Engineer: What surface does this nanobody cover on its target, a C-type lectin domain-containing protein from oysters (Ostreidae)?

The target sequence is: MIRIFCFVVLVTVASTERACDNGWLPYNNHCYWLSPSPLSFNNAVDICSKKGSNLIEIKDAAEEKWVFLQSRIRRYKTFWIGLTDVVNQNEYVYSSSGTKPIYTNWDKGQPQIGTKEDCAALPIDRKKWHDYPCSSKLQYICRKPANHYV

The starting binder is: QVQLVESGGGLVQAGGSLRLSCAASGRTSGLKTMGWFRQAPGKERESVAAISLSGGSTHYADSVKGRFTISRDNSKNTVYLQMNSLKPEDTAVYYCAAGLFYIAFRESFFDYWGQGTQVTVSS

The two are predicted to dock like this:
């Protein structure tokens, strides 16, 4: 009786819980939501926050490659990256933590010094990061931890 | 839907002190930073001080370093600006602002603004 109950409980729990909510794509113990329409940087940050997530902060080349593929499938032209120079001009930090990134993929001559382009984005045709005016309306990607490890 | 209310402004003699308060109310769950800005007559508004509501890290304009201190209470929704050794050039309307970034200092990164409180420093 006890062994049968424990076996049934384990199977039921494993079969009923998804790694990510509907509309979110799983990757490497995180969930990604790709926007259906563009927003300004601050509005994108706000929407991701309301979803219990953050605007994407690309951590490494493998994550970048995967996210880039997903964005191409959805016909994105450019999407926001959670990096800004909100404290000191031309010193980009993660928007969620204020810490400097370890991984970067800036295009040659980027970020542009002395412009009003204060927010980082990834143009699909360039494959490398550029800064844009934070008021630009671009697609965005929210990221949060998975509900459980898969 | 965030409301910011400043208090503590007034008239003070040079060398004196004031403490400004800013209380945030409404839908505050997304706020991550708060700060103080000031605008003197005929001048552009400038950043004075900012604080992270989660980590407590701070930033100051060079003109106020060592004289002004930004702080927060345990609620994370109220910030203070302690202004010491006040000078006539500190005379301005002081605005509280709040934003969605972990920490910000530059004006364009603040989404919510108070109505301002006057600080006047007499010589």
């Amino acid at each position: 009786m006890i062994r049968i109950f424990c076996f049934v409980v384990l199977v039921t729990v494993a079969s009923t819980e998804r790694a990510c909510d509907n509309g979110w794509l799983p990757y490497n113990n995180h969930c990604y939501w790709l926007s259906p329409s563009p927003l300004s940087f601050n509005n994108a940050v706000d929407i991701c926050s309301k979803k219990g997530s953050n605007l994407i902060e690309i951590k490494d080349a493998a994550e970048e490659k995967w996210v880039f593929l997903q964005s191409r499938i959805r016909r994105y032209k450019t999407f926001w990256i959670g990096l800004t120079d909100v404290v000191n001009q031309n010193e980009y930090v993660y928007s969620s933590s204020g810490t400097k990134p370890i991984y970067t993929n800036w295009d040659k001559g980027q970020p542009q010094i002395g412009t009003k382009e204060d927010c980082a984005a990834l143009p699909i045709d360039r494959k490398k990061w550029h800064d844009y005016p934070c008021s630009s309306k671009l697609q965005y990607i929210c990221r949060k931890p998975a509900n459980h490890y898969v | 839907q965030v409301q910011l209310v400043e208090s503590g402004g007034g008239l003070v003699q040079a060398g004196g002190s004031l403490r400004l308060s800013c209380a945030a109310s409404g839908r505050t769950s997304g706020l991550k930073t708060m700060g103080w800005f000031r605008q003197a007559p005929g001048k552009e508004r400038e950043s004075v001080a900012a604080i992270s509501l989660s980590g407590g890290s701070t930033h100051y304009a060079d003109s106020v370093k060592g004289r002004f201190t930004i702080s927060r209470d345990n609620s994370k929704n109220t910030v203070y600006l302690q202004m010491n050794s006040l000078k006539p050039e500190d005379t301005a309307v002081y605005y509280c602002a709040a934003g969605l970034f972990y920490i910000a200092f530059r004006e364009s990164f603040f989404d919510y603004w108070g109505q301002g409180t006057q600080v006047t420093v007499s010589s």

Analyst: It covers a helix bearing target Phe41, Asn42 and Asp46, and the loops around Val86, Ser95 and Asp118, mainly through its CDR3 loop. Numbering is sequential along each chain, without an antibody scheme. All structures and binding effects here are computed, with no experimental test. Each variant is compared with the template, the best design so far.

Engineer: What about changing binder leucine 100 to isoleucine, tyrosine 102 to arginine and phenylalanine 109 to methionine?

Analyst: Leu100 rests on target Asp46, Tyr102 lies along target Ser95 to Ser97, and Phe109 meets target Val86, Asp118 and Cys134. The combination is expected to hurt. No reliable placement emerges, so the cause is unclear.

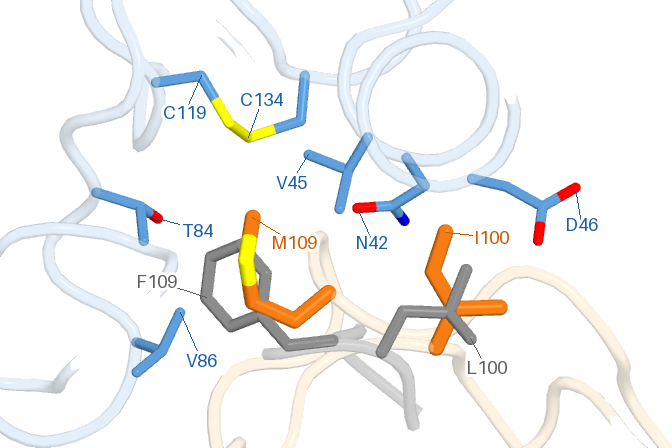
Phenylalanine 109 to methionine and leucine 100 to isoleucine, with old side chains gray, new ones orange and target residues, including Asp46 and Val86, blue. These views use one predicted model apiece and draw its polar contacts as dashes; some don't hold up in repeat predictions, and the text doesn't count them.

Engineer: And phenylalanine 101 to glutamine with arginine 106 to histidine?

Analyst: Phe101 nestles against target Phe41, Thr84 and Val86, while Arg106 forms salt bridges with target Asp85 and Asp118. This pair is expected to hurt. Its contacts are uncertain, but it plausibly sacrifices both nonpolar packing and charge pairing.

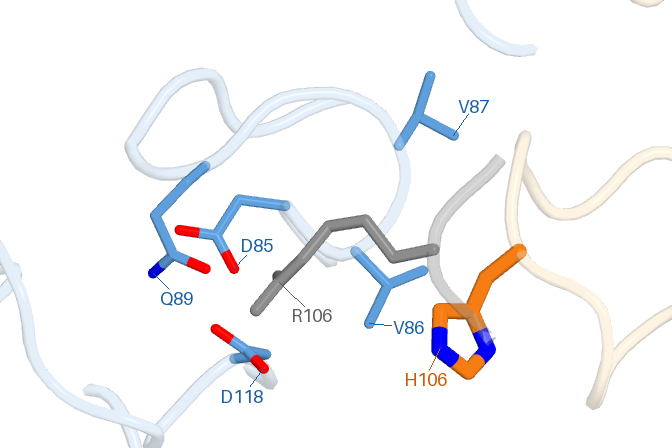
Arginine 106 to histidine near target Asp85 and Asp118.

Engineer: How about tyrosine 102 to serine and alanine 104 to valine?

Analyst: Tyr102 shares a backbone hydrogen bond with target Ser95, and Ala104 touches target Val86. These edits are expected to hurt, and no dependable structure shows why.

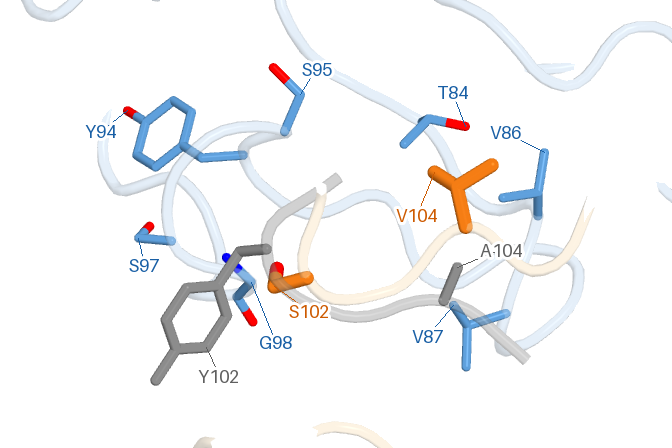
Tyrosine 102 to serine and alanine 104 to valine near target Val86 and Ser95.

Engineer: Suppose we change glycine 30 to glutamine, tyrosine 102 to phenylalanine and arginine 106 to lysine?

Analyst: Gly30, in CDR1, grazes target Ser49, Tyr102 follows the target's serines, and Arg106 pairs with its aspartates. The variant is expected to make little difference, so the template stays. Gln30 remains peripheral, Phe102 keeps the backbone bond, and Lys106 keeps the salt bridges, suggesting that another positive side chain can serve there.

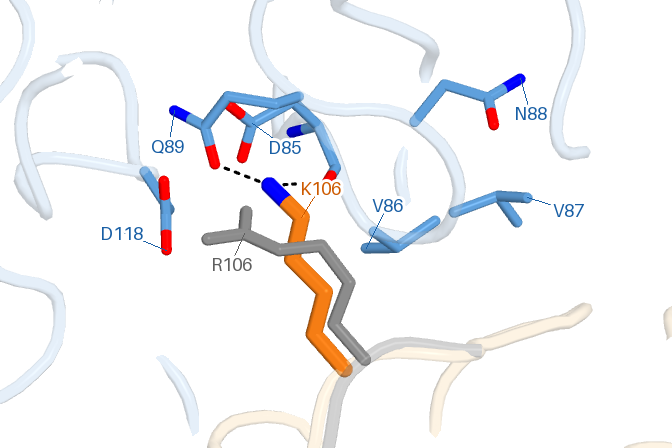
Arginine 106 to lysine near target Asp85, Gln89 and Asp118.

Engineer: What of leucine 100 to phenylalanine, tyrosine 102 to threonine and phenylalanine 105 to glutamine?

Analyst: Leu100 and Tyr102 contact target Asp46 and the serines, respectively, while Phe105 leans on target Val87 and bonds to Val86 through the backbone. Together the edits are expected to hurt. The binder's position becomes uncertain, and no single edit can be blamed.

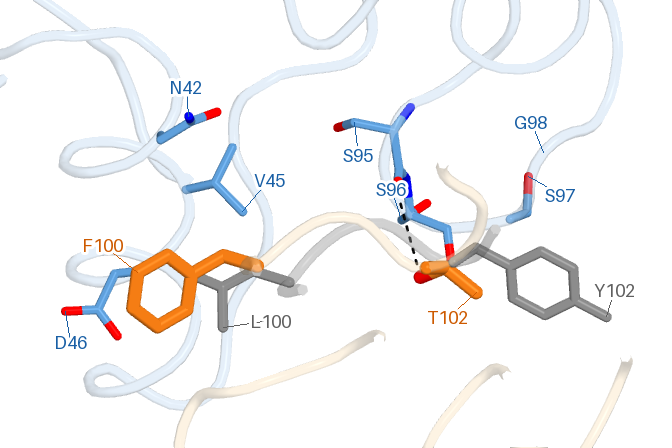
Leucine 100 to phenylalanine and tyrosine 102 to threonine near target Asp46 and Ser95.

Engineer: And tyrosine 102 to alanine alone?

Analyst: Tyr102 lies against target Ser96 and Ser97. Trimming it is expected to hurt. The new contacts are unresolved, but since alanine can still make backbone bonds, the tyrosine side chain probably helps seat this version of the loop.

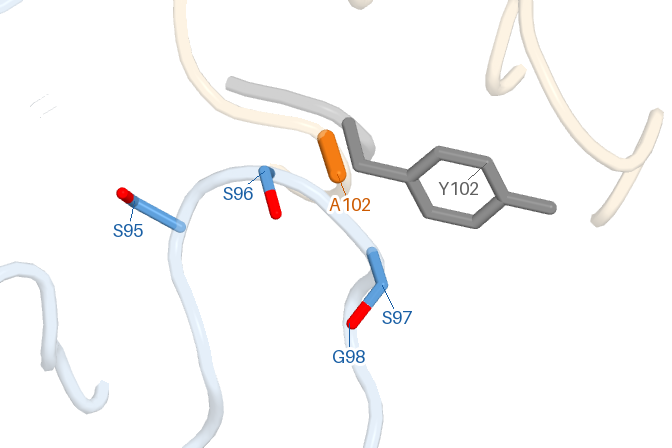
Tyrosine 102 to alanine beside target Ser95 to Gly98.

Engineer: What does lysine 32 to proline do?

Analyst: Lys32, in CDR1, only brushes target Asn54. The edit is expected to hurt. No trustworthy arrangement results, and that faint contact explains little; proline may distort the binder's backbone.

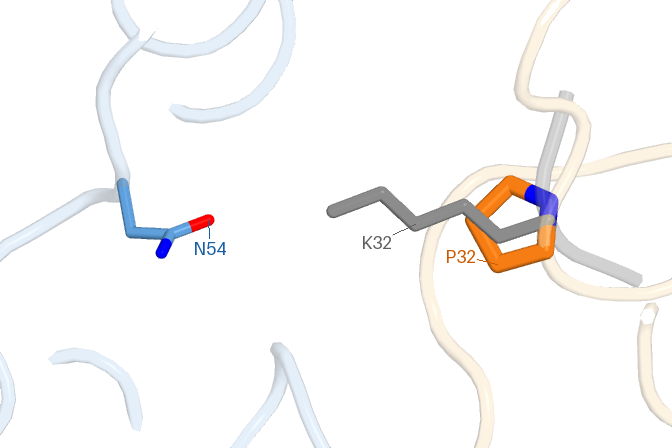
Lysine 32 to proline near target Asn54, with the variant overlaid on the earlier pose.

Engineer: And phenylalanine 109 to leucine?

Analyst: The ring sits against target Val86, Asp118 and Cys134, and replacing it is expected to hurt. Leucine's placement is unclear, but being nonpolar seems insufficient here. A broad, flat ring may fit better.

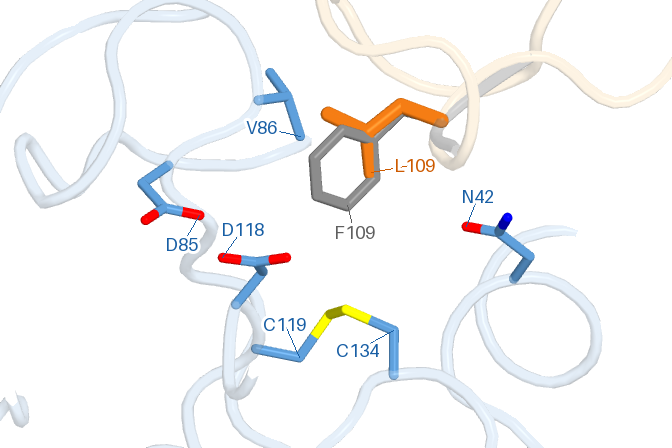
Phenylalanine 109 to leucine near target Val86 and Cys134, overlaid on the earlier pose.

Engineer: How does tyrosine 102 to lysine fare?

Analyst: Tyr102 covers the target's uncharged serine stretch. Lysine is expected to hurt. The complex is poorly defined, though a flexible, charged chain may find little there to hold it.

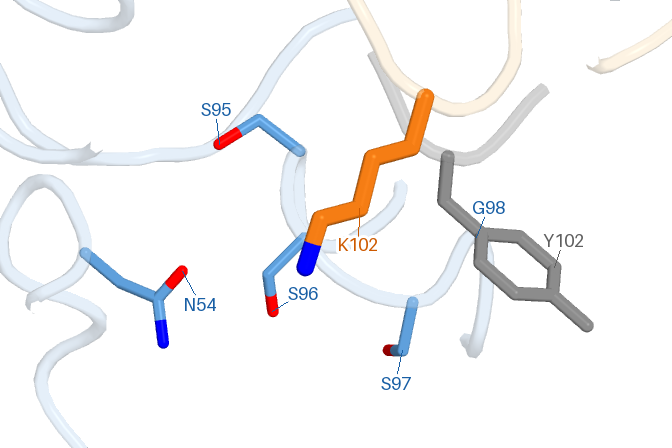
Tyrosine 102 to lysine near target Ser95 and Ser97.

Engineer: What about serine 108 to arginine with phenylalanine 109 to tyrosine?

Analyst: Ser108 skims target Asn42, and Phe109 adjoins target Val86, Asp118 and Cys134. This pair is expected to help and becomes the template. Tyr109 keeps a ring against Val86 and adds a hydrogen bond to Asp118, while Arg108 touches target Lys116 despite their like charges. The loop also gains backbone bonds to target Asn42 and loses those to Val86. The added hydroxyl is a plausible benefit, though it is not isolated here.

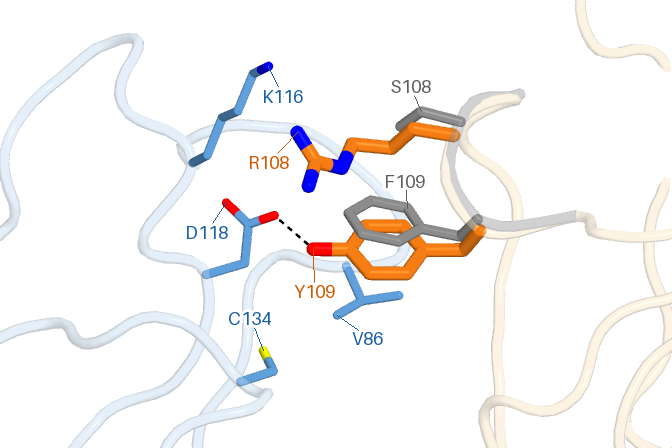
Phenylalanine 109 to tyrosine and serine 108 to arginine near target Lys116 and Asp118, with the old binder overlaid on the new pose.

Engineer: And leucine 100 to histidine, tyrosine 102 to glutamine and isoleucine 103 to phenylalanine?

Analyst: Leu100 and Tyr102 now bond through their backbones to target Asn42. Tyr102 also meets target Phe41, Val45 and Ser95, and Ile103 touches target Val87. The set is expected to help, and all three carry forward. His100 and Gln102 make only faint contact, but Phe103 covers target Ser96 to Gly98, and binder Phe105 regains its backbone bond with target Val86. Phe103 may take over the job Tyr102 has in the starting design.

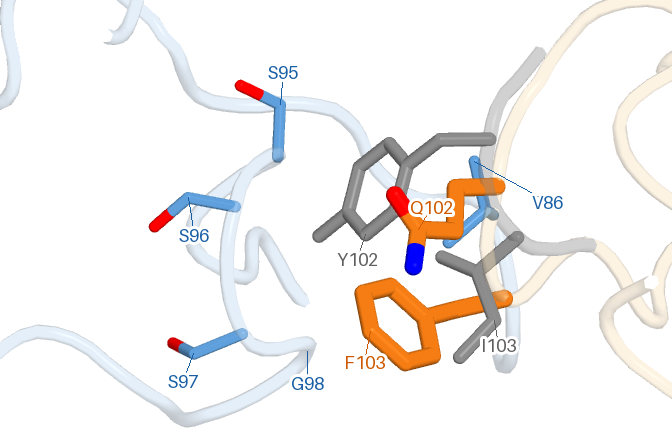
Isoleucine 103 to phenylalanine and tyrosine 102 to glutamine near target Ser95 to Gly98, with the old binder overlaid on the new pose.

Engineer: What happens with tyrosine 109 to arginine?

Analyst: In this template, Tyr109 lies on target Val86 and hydrogen-bonds to target Asp85 and the Asp118 backbone. The edit is expected to hurt badly. Arginine cannot be placed with confidence; nearby acids apparently do not make charge a substitute for the ring.

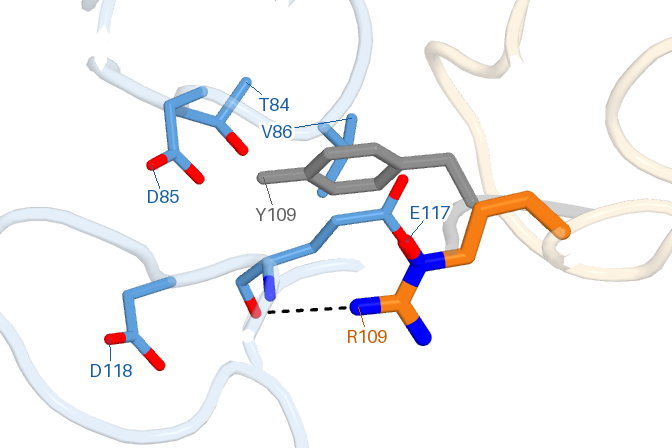
Tyrosine 109 to arginine near target Asp85, Val86 and Asp118.

Engineer: And arginine 106 to alanine?

Analyst: Arg106 runs along target Asp85 to Gln89, forming salt bridges with Asp85 and Asp118. Alanine is expected to hurt greatly. The resulting geometry is uncertain, but a methyl group offers neither reach nor charge, which probably explains the loss.

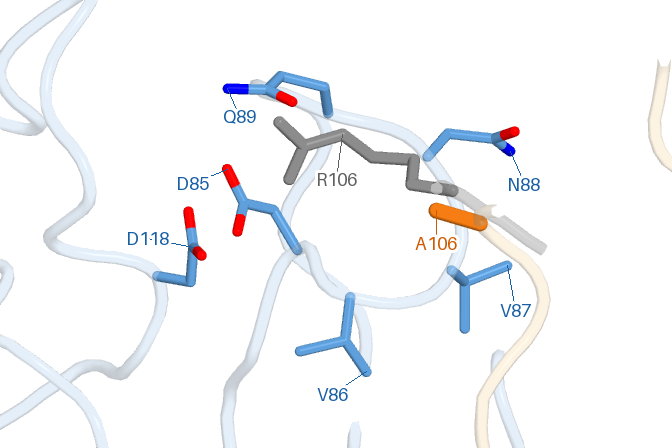
Arginine 106 to alanine near target Asp85 and Asp118.

Engineer: What about alanine 104 to serine with arginine 106 to threonine?

Analyst: Ala104 hardly reaches target Val86, whereas Arg106 engages those same target aspartates. This variant is expected to hurt severely. It has no settled position, and given the alanine result, losing arginine could be explanation enough.

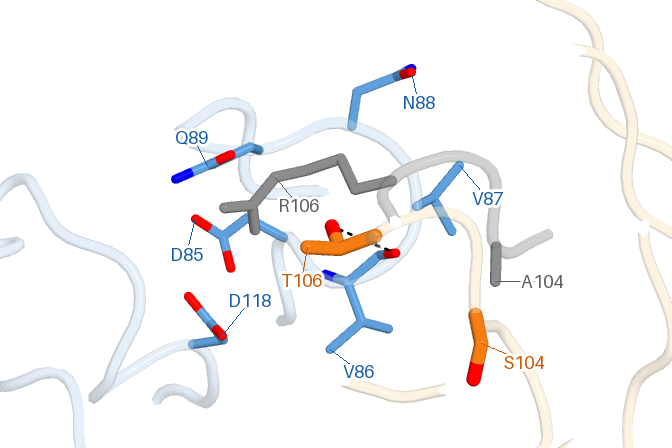
Arginine 106 to threonine and alanine 104 to serine near target Asp85 and Val86.

Engineer: Suppose we change glycine 30 to serine and phenylalanine 101 to valine?

Analyst: Gly30 has no steady partner, while Phe101 fits among target residues including Phe41, Val86, Cys119 and Cys134. The edits are expected to help, giving a new template. Ser30 hydrogen-bonds to target Asp46 and touches Lys50, and Val101 meets target Val45 and Thr84. Binder His100 also bonds to Asp46, while binder Lys32 trades its salt bridge there for a hydrogen bond to target Ser49. These bonds along the helix may outweigh the lost ring contacts, though neither edit earns separate credit.

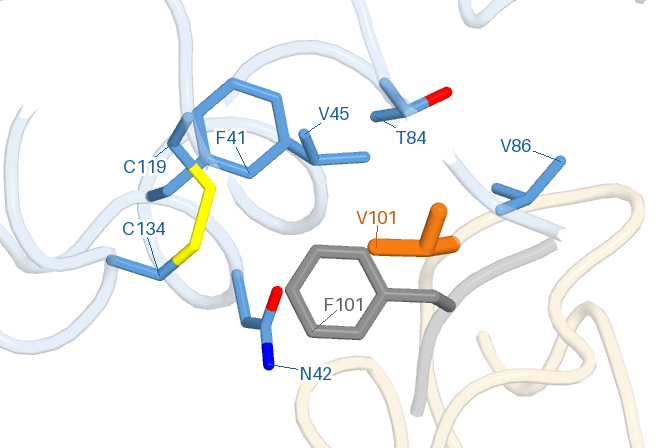
Phenylalanine 101 to valine near target Phe41, Val45 and Thr84.

Engineer: How about glutamine 102 to threonine?

Analyst: Gln102 just grazes target Val86, Ser95 and Ser96. Threonine is expected to hurt substantially. No firm placement emerges, and the old contacts do not explain the result. Branching next to the backbone might disturb the loop's shape.

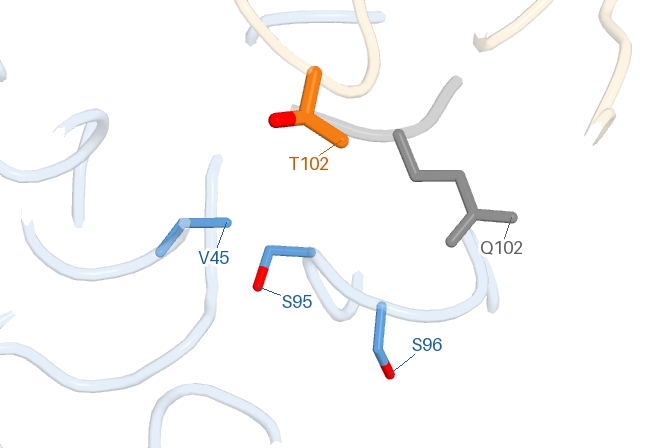
Glutamine 102 to threonine near target Ser95 and Ser96.

Engineer: And arginine 108 to valine?

Analyst: Arg108 now makes a salt bridge with target Asp118, bonds to the backbone of target Lys116, and uses its own backbone to bond to target Asn42. Valine is expected to help and joins the template. It keeps the Asn42 bond and sits against target Glu117 and Cys134. Compact packing may be worth more here than a salt bridge that brings positive charge near Lys116.

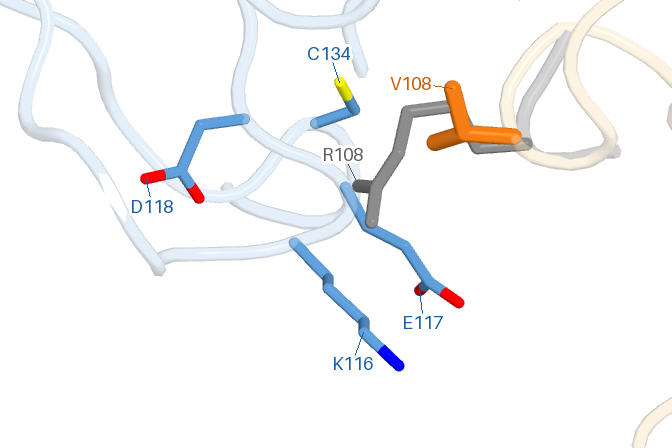
Arginine 108 to valine near target Lys116, Glu117 and Cys134.

Engineer: What about glutamine 102 to glycine, valine 108 to arginine and tyrosine 109 to phenylalanine?

Analyst: Gln102 brushes target Val86 and Ser95, Val108 meets target Glu117 and Cys134, and Tyr109 hydrogen-bonds to the side chain and backbone of target Asp85. The combination is expected to hurt sharply. Gly102 stays marginal, Arg108 recovers its salt bridge, and Phe109 still packs but lacks the Asp85 bonds. The missing hydroxyl, a looser loop and the reversal at 108 could all contribute.

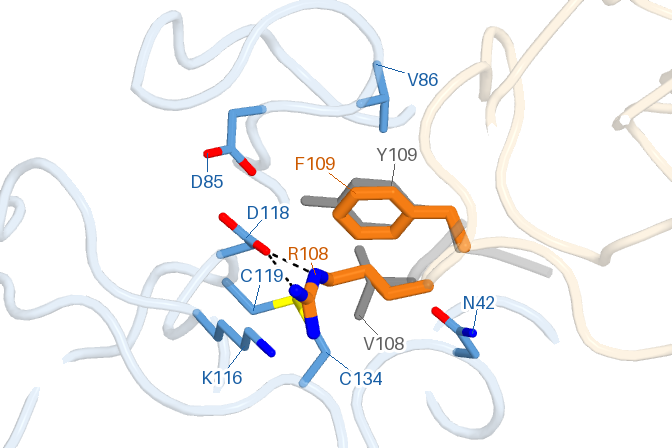
Tyrosine 109 to phenylalanine and valine 108 to arginine near target Asp85 and Asp118.

Engineer: Which design comes out best overall?

Analyst: The template carrying Ser30, His100, Val101, Gln102, Phe103, Val108 and Tyr109. It is predicted to be far better than the start, with a confidently modelled interface.

Its sequence is: QVQLVESGGGLVQAGGSLRLSCAASGRTSSLKTMGWFRQAPGKERESVAAISLSGGSTHYADSVKGRFTISRDNSKNTVYLQMNSLKPEDTAVYYCAAGHVQFAFREVYFDYWGQGTQVTVSS

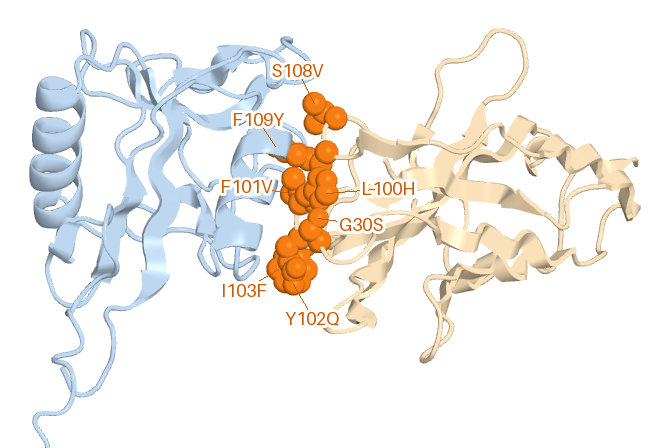
The whole final complex, with the target pale blue, the binder pale orange and side chains that differ from the start as orange spheres.

Engineer: So what does this target want from a binder?

Analyst: The predictions favor a grip on the target's Asp85 to Gln89 loop. That means a long, positive side chain at binder position 106, an aromatic ring at 109, preferably tyrosine, and a backbone bond from 105 to target Val86. They also favor valine over arginine at 108, beside target Glu117 and Cys134.

Along the target helix, the favored design offers hydrogen bonds from binder Ser30, Lys32, His100 and Asp111, with a small nonpolar residue at 101, while Phe103 covers target Ser97 and Gly98. The choices at 30, 100, 101 and 103 are supported only in combination.

The predictions argue against short, uncharged residues at 106, leucine or arginine at 109, and proline at 32. Position 102 depends on its neighbors: tyrosine suits the starting loop and glutamine the later one, where threonine is best avoided even though the position scarcely meets the target.